# Fitting a nanobody to the LeuA allosteric domain

The surface this nanobody covers is an exposed strand and the helix beside it, with hydrophobic side chains between them and charged ones along the rim. It belongs to a Myxococcales protein containing the allosteric (dimerisation) domain of 2-isopropylmalate synthase, LeuA. Every structure and binding outcome here is computed, not measured.

Target: MGDTDNDEIGRAAAAALEAANTWRGERWFEAADIQLVLELNGGQAPVVTGWTARLGNVEIAGAATAVIALEMLRDVFRNTTASRRTRR

Starting binder: QVQLVESGGGLVQAGDSLRLSCAASGLTSSDNILGWFRQAPGREREFVASINYDGDTYYGTDSVKGRFAISRDNAKNTMYLQMNSLKPEDTAVYYCAAAVLIRPGRYHLYWGQGTQVTVSS

Computed backbone of the complex, before any changes:
């Protein structure tokens, strides 16, 4: 994983963190609270099967890349925040 | 069993428009996010746009902003991507995706099989 890949993951993580803290209404979560889990097959020759991203009690599974997992984590928090504003 | 079926892809010329559809079935919760991703040959799948149940939208890169519009019809469980001013770099397989709440706090990302969009110059 090169520097460009690390930068993209970092930016996606920062966006997810921002969305989560916006949802919370305060600066509750820190970057270290984000977990990325690489999913592998059960065989002897490891193959990446997907990514899971977690923050707080929310997790997204089934993502093809770490960036996608983080983007969807961000979107879950944004979706929850938007629903509170539009449905109230 | 979530099923997502894309349609509307095809071969078009640069500058043309195209409308993709994604028929979704088996969505067990209104707490879901539908989205479009694309994958060009030899590249990783990338985020294009997403839309929640209430119609709030998000777009990936500035290069698709203003040219693509995502929408959904909740009565039909169908999502659309209107693609205008198409460029050869938009050539990709376009995938419909759904992040669906499967238990408290846990979303699972389901994928369609994709529809090819080819834009020739």
């Amino acid at each position: 994983m090169g520097d460009t890949d690390n930068d993209e993951i970092g930016r996606a993580a920062a966006a997810a963190l921002e969305a989560a803290n916006t949802w919370r209404g305060e600066r509750w979560f820190e970057a270290a609270d984000i977990q990325l889990v690489l999913e592998l097959n059960g065989g002897q020759a490891p193959v990446v099967t997907g990514w899971t991203a977690r923050l707080g009690n929310v997790e997204i599974a089934g993502a093809a890349t770490a960036v996608i997992a983080l983007e969807m984590l961000r979107d879950v928090f944004r979706n929850t925040t938007a629903s509170r504003r539009t449905r109230r | 069993q979530v099923q997502l079926v894309e349609s509307g892809g095809g071969l078009v010329q640069a500058g043309d428009s195209l409308r993709l559809s994604c028929a979704a079935s088996g969505l067990t919760s209104s707490d879901n996010i539908l989205g479009w991703f694309r994958q060009a040959p030899g590249r990783e799948r990338e985020f294009v746009a997403s839309i929640n149940y209430d119609g709030d939208t998000y777009y990936g890169t500035d290069s698709v902003k203003g040219r693509f519009a995502i929408s959904r019809d909740n009565a039909k469980n169908t999502m659309y991507l209107q693609m205008n001013s198409l460029k050869p770099e938009d050539t990709a397989v376009y995938y419909c995706a759904a992040a669906v709440l499967i238990r408290p706090g846990r979303y699972h990302l389901y994928w369609g099989q994709g529809t090819q969009v080819t834009v020739s110059s």

Numbering is sequential along each chain, with no antibody scheme. The binder's CDR3 pairs with the target's strand at Glu59 and Ala61, while its other loops and framework meet the helix. Each round edits the template, meaning the best design so far.

## The helix and the hydrophobic patch

Q: Is S50K+D54W predicted to bind better than the template, worse, or the same?

A: Far worse. In CDR2, Ser50 hydrogen-bonds to target Asp75, and Asp54 engages target Ser83 and Arg87. Tryptophan cannot replace the salt bridge to Arg87, but the variant has no reliable pose to show which edit matters.

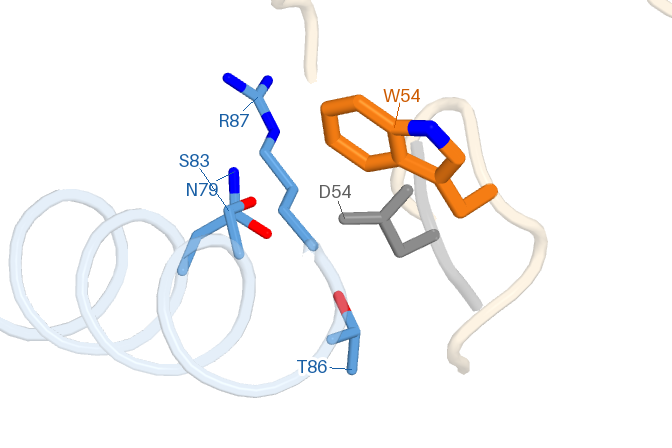
D54W near target Asn79, Ser83 and Arg87, with the old side chain gray, the new one orange and target residues blue. Here and below, any dashes link polar atoms that lie close in one sampled model; some don't hold up in repeat predictions, and the text doesn't count them.

Q: What does Y58S+A99L+L109F do to predicted affinity?

A: It rises greatly, and this becomes the template. Binder position 58 trades packing against target Arg78 for a hydrogen bond to Asp75. In CDR3, Leu99 reaches target Ile60 and Met72, where alanine only grazed Met72. Phe109 keeps leucine's contacts and adds target Ile60 and Ile68. The binder's framework gains contacts as its Ile33 loses some. Better hydrophobic filling is a plausible cause, though no edit is isolated.

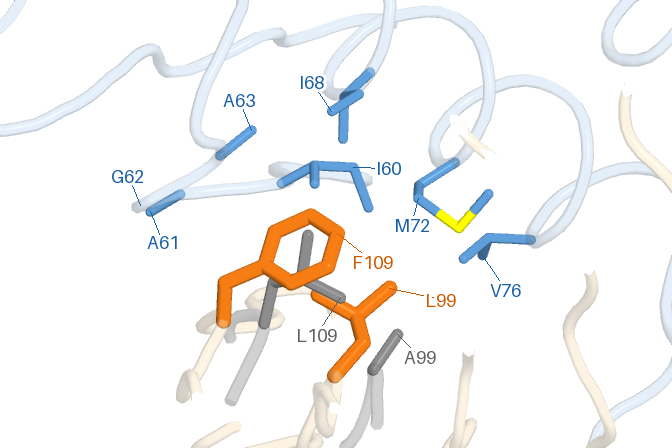
L109F and A99L beside target Ile60, Ile68 and Met72.

Q: Is modelled binding worse or better with L99T+R106N?

A: Far worse, with no dependable pose. Threonine puts a shorter, polar side chain by target Ile60 and Met72, and asparagine lacks the charge that pairs Arg106 with target Glu59. Either could be costly.

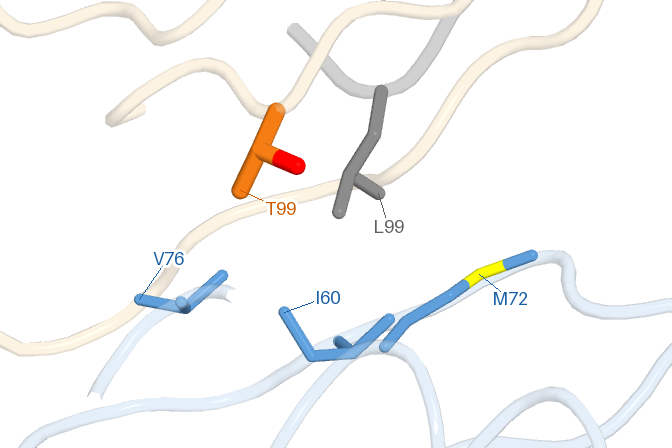
L99T beside target Ile60, Met72 and Val76.

Q: Should we expect F109Y to improve binding, or to be a liability?

A: A large liability. The ring keeps its contacts, yet binder Phe47 leaves target Glu71 and Met72, and binder Ser58 loses its bond to Asp75. The added hydroxyl may fit this hydrophobic site poorly and shift the binder.

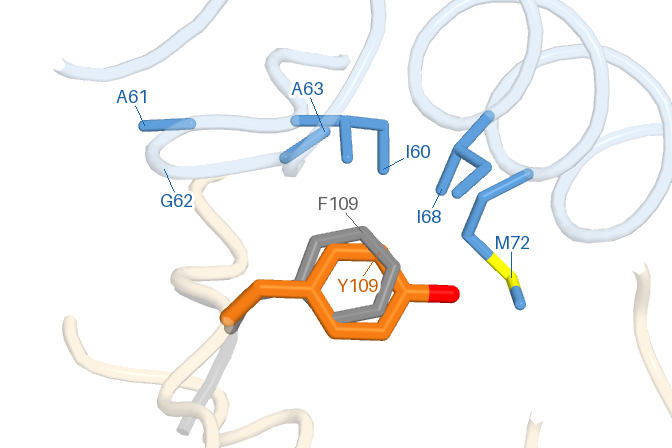
F109Y among target Ile60, Ala63, Ile68 and Met72.

## The strand edge and its neighbours

Q: Does H108E strengthen or weaken the predicted complex?

A: It strengthens it, so Glu108 joins the template. Histidine at this CDR3 position packs against target Ala61, whereas glutamate hardly reaches it. The contacts do not explain the gain.

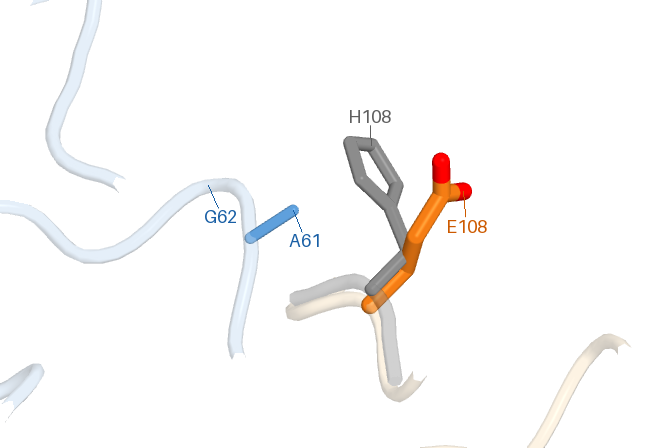
H108E near target Ala61 and Gly62.

Q: Is G105Y+R106K+Y107V expected to be a better binder than the template?

A: No, a far poorer one, without a trustworthy pose. Binder Gly105 and Tyr107 make backbone hydrogen bonds to the target's strand, and Tyr107 also covers target Val58, Ile60 and Val76. Lysine conserves charge, but valine shrinks that cover and replacing glycine may strain the loop.

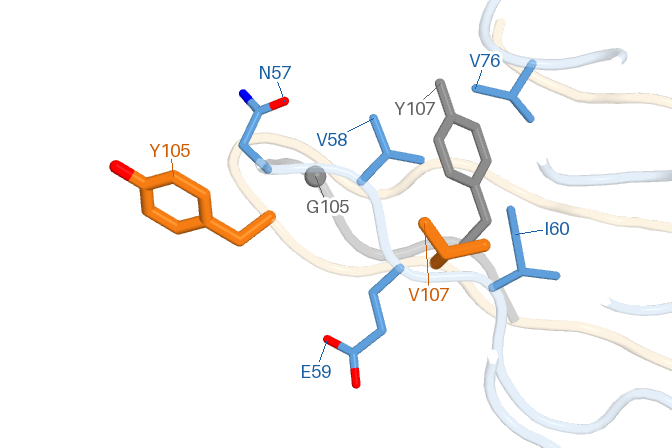
Y107V and G105Y, overlaid on the template's pose, near target Asn57, Val58 and Ile60.

Q: Does S50K+F109Y come out better, worse, or the same in the prediction?

A: Worse. Lys50 forms a salt bridge with target Asp75, which serine now scarcely reaches. Tyr109 keeps the ring's contacts, but binder Phe47 again leaves the helix, and binder Asn52 loses its bond to target Asn79. The new ion pair apparently cannot offset the tyrosine.

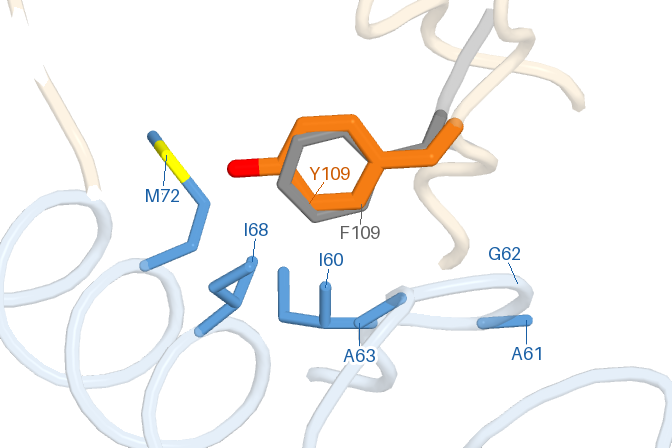
F109Y beside target Ile60, Ile68 and Met72.

Q: How does Y107K affect computed affinity?

A: It falls sharply, and no convincing pose emerges. A flexible, charged chain replaces the ring lying on target Val58, Ile60 and Val76, which suggests this patch needs a broad, uncharged cover.

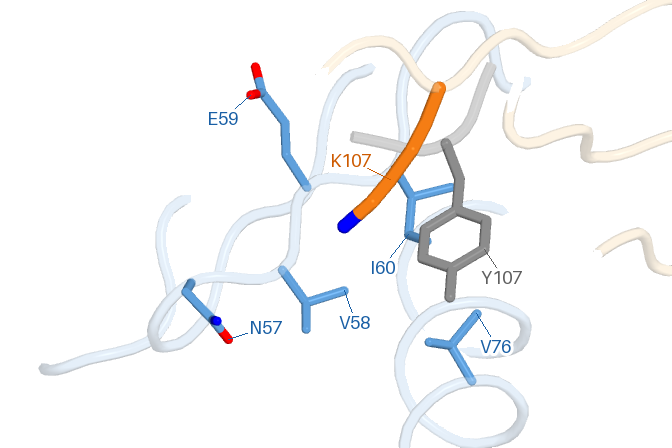
Y107K, overlaid on the template's pose, near target Val58, Ile60 and Val76.

Q: With S58D+L99V+Y107H, is predicted binding worse or better?

A: Worse. Ser58 hydrogen-bonds to target Arg74 and Asp75; aspartate forms salt bridges with Arg74 and Arg78 but sits near the like-charged Asp75. Val99 keeps leucine's partners, and His107 keeps the backbone bonds while losing target Val58. Binder Ile33 regains target Val76. Repulsion and smaller side chains may both contribute.

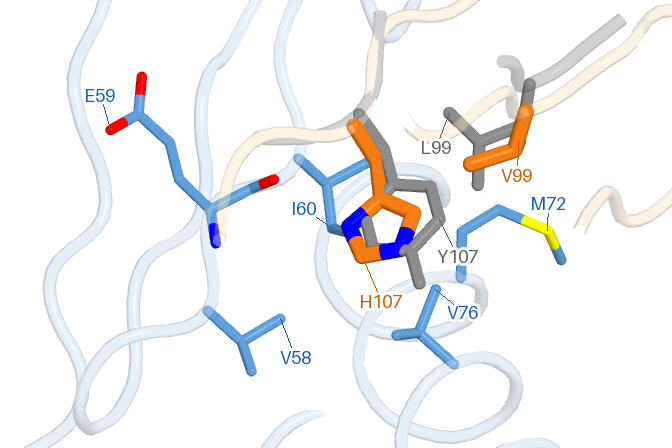
Y107H and L99V near target Val58, Ile60, Met72 and Val76.

Q: Is R106K alone a predicted improvement or a liability?

A: Neither; it is about neutral, and arginine stays. Lysine preserves both the packing and the salt bridge with target Glu59, so either positive side chain seems to serve.

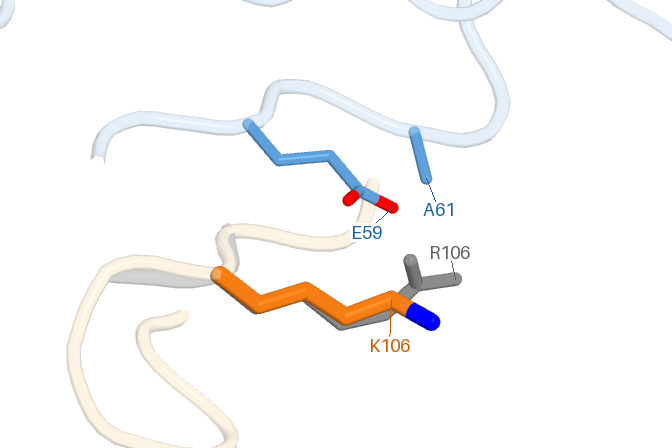
R106K beside target Glu59 and Ala61.

Q: Does S58D+R106K+E108H strengthen or weaken the modelled complex?

A: It weakens it greatly. Asp58 gives up serine's hydrogen bonds and lies near target Asp75, this time without salt bridges. Lys106 holds target Glu59, and His108 returns to target Ala61, undoing an earlier gain. Binder Phe47 and Asn52 lose their helix contacts. Since R106K alone is neutral, suspicion falls on the other two edits.

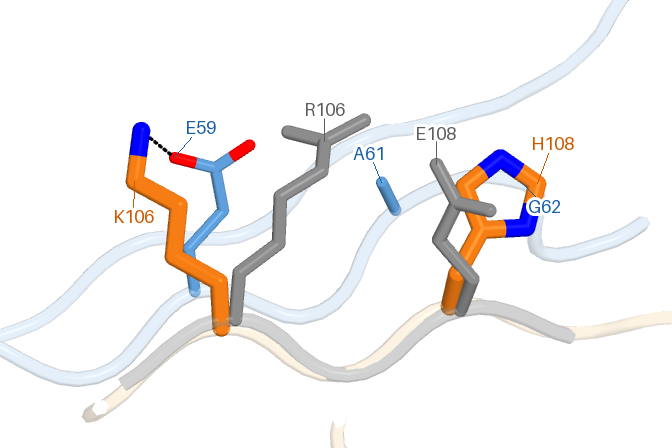
R106K and E108H near target Glu59, Ala61 and Gly62.

Q: Would L99W+R106E+Y107V make a better binder, by the prediction?

A: No, a much poorer one, with no settled pose. Tryptophan may crowd target Ile60 and Met72, glutamate would face the like-charged target Glu59, and valine removes the ring at binder position 107. These effects cannot be separated.

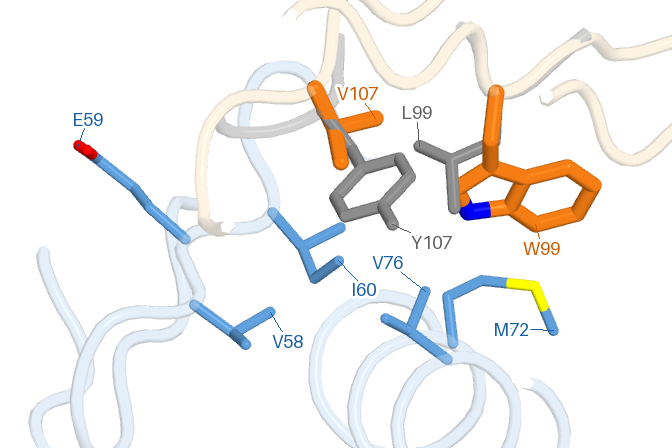
Y107V and L99W, overlaid on the template's pose, near target Ile60, Met72 and Val76.

## The CDR3 loop and the polar rim

Q: Is G105Q expected to bind better, worse, or the same?

A: Worse. Glutamine keeps the backbone bond to target Glu59 and adds packing against target Asn57 and Val58, so the contacts do not account for the loss. Perhaps the loop needs a backbone shape that glycine adopts more easily.

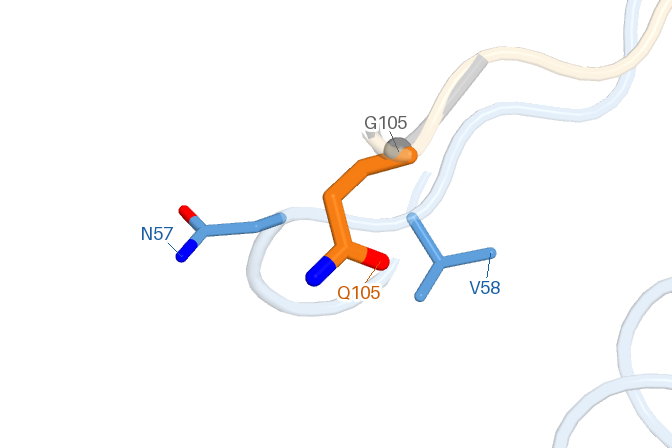
G105Q beside target Asn57 and Val58.

Q: What is the effect of S50N+Y107W on predicted affinity?

A: It increases, giving a new template. Asn50 hydrogen-bonds to target Asp75, where serine falls short. Trp107 keeps the strand pairing and packs on target Ile60 and Val76, though it loses Val58, and binder Asn52 releases target Asn79. The longer donor, the broader ring or both could be responsible.

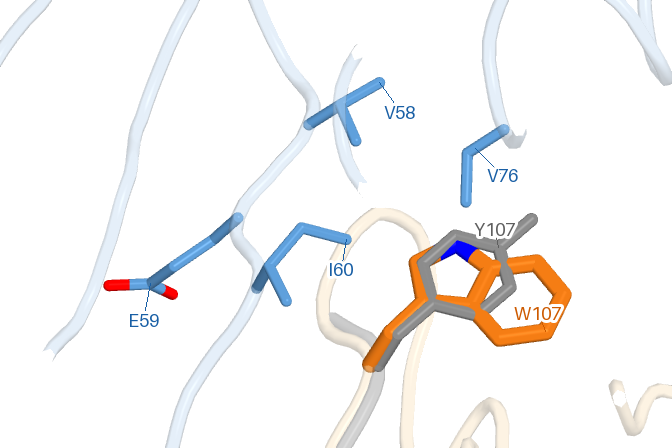
Y107W beside target Val58, Ile60 and Val76.

Q: Does N52D+G105R leave computed binding worse or better?

A: Far worse, and the pose is uncertain. Binder Asn52 only brushes target Asn79, and aspartate adds a charge there. Arginine replaces the glycine bonded to target Glu59. The result fits a preference for glycine without isolating it.

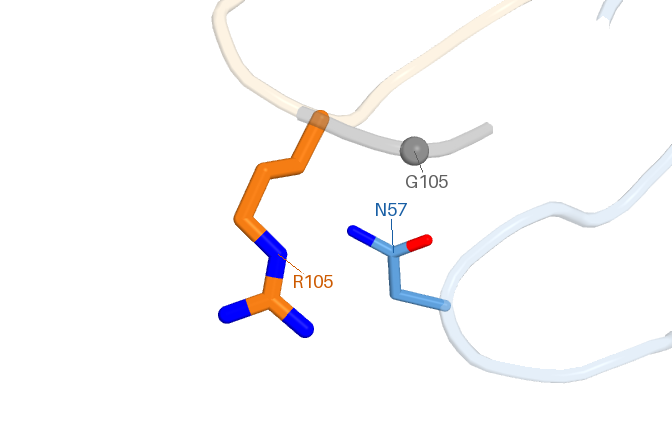
G105R, overlaid on the template's pose, near target Asn57.

Q: Is R106W predicted to help binding, or is it a liability?

A: A serious liability. Tryptophan still packs against target Glu59 but cannot form the salt bridge. Since lysine is tolerated, the missing charge is the likely cause.

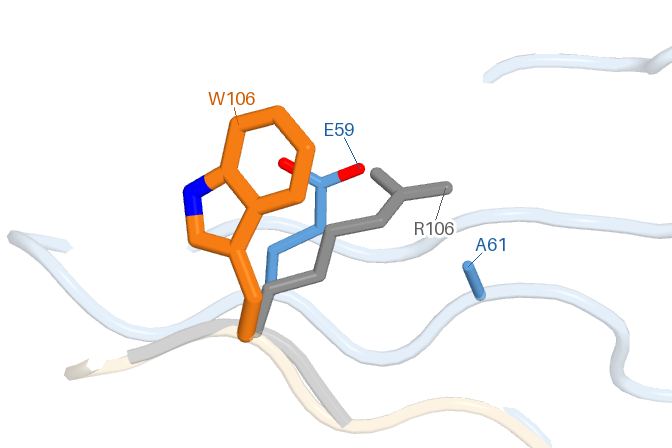
R106W beside target Glu59 and Ala61.

## The whole interface

The best design carries S50N+Y58S+A99L+Y107W+H108E+L109F. It is predicted to bind far better than the start, with a confidently modelled interface.

Final binder: QVQLVESGGGLVQAGDSLRLSCAASGLTSSDNILGWFRQAPGREREFVANINYDGDTSYGTDSVKGRFAISRDNAKNTMYLQMNSLKPEDTAVYYCAALVLIRPGRWEFYWGQGTQVTVSS

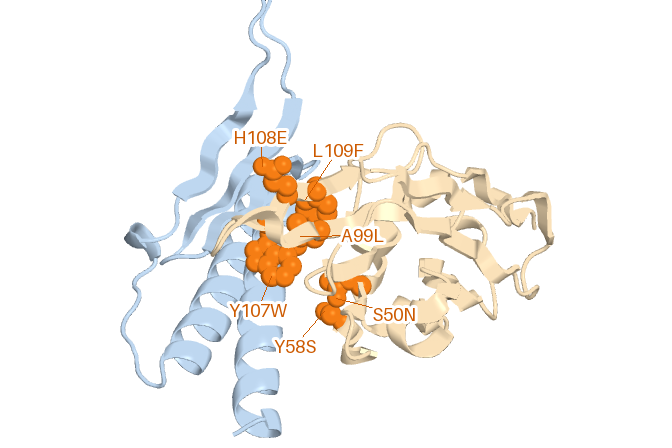
The final complex, with the target pale blue, the binder pale orange and side chains that differ from the start as orange spheres.

The predictions favor a CDR3 that pairs with the target's strand through the backbone of binder residues 105, 107 and 109. They favor glycine at 105, a positive charge at 106 facing target Glu59, and glutamate over histidine at 108, for unclear reasons.

Over target Ile60, Ile68, Met72 and Val76, they favor leucine at binder position 99, a large aromatic at 107 and phenylalanine at 109, supported by framework Phe37, Phe47 and Trp111. Facing target Asp75, they favor neutral hydrogen-bond donors at binder positions 50 and 58. The preferences at 50, 58 and 99 rest on combined edits.

The clearest things to avoid in the binder are a hydroxyl on the ring at 109, lysine at 107, losing the charge at 106 and replacing Gly105. Aspartate at 58 is also suspect, even when it finds salt bridges.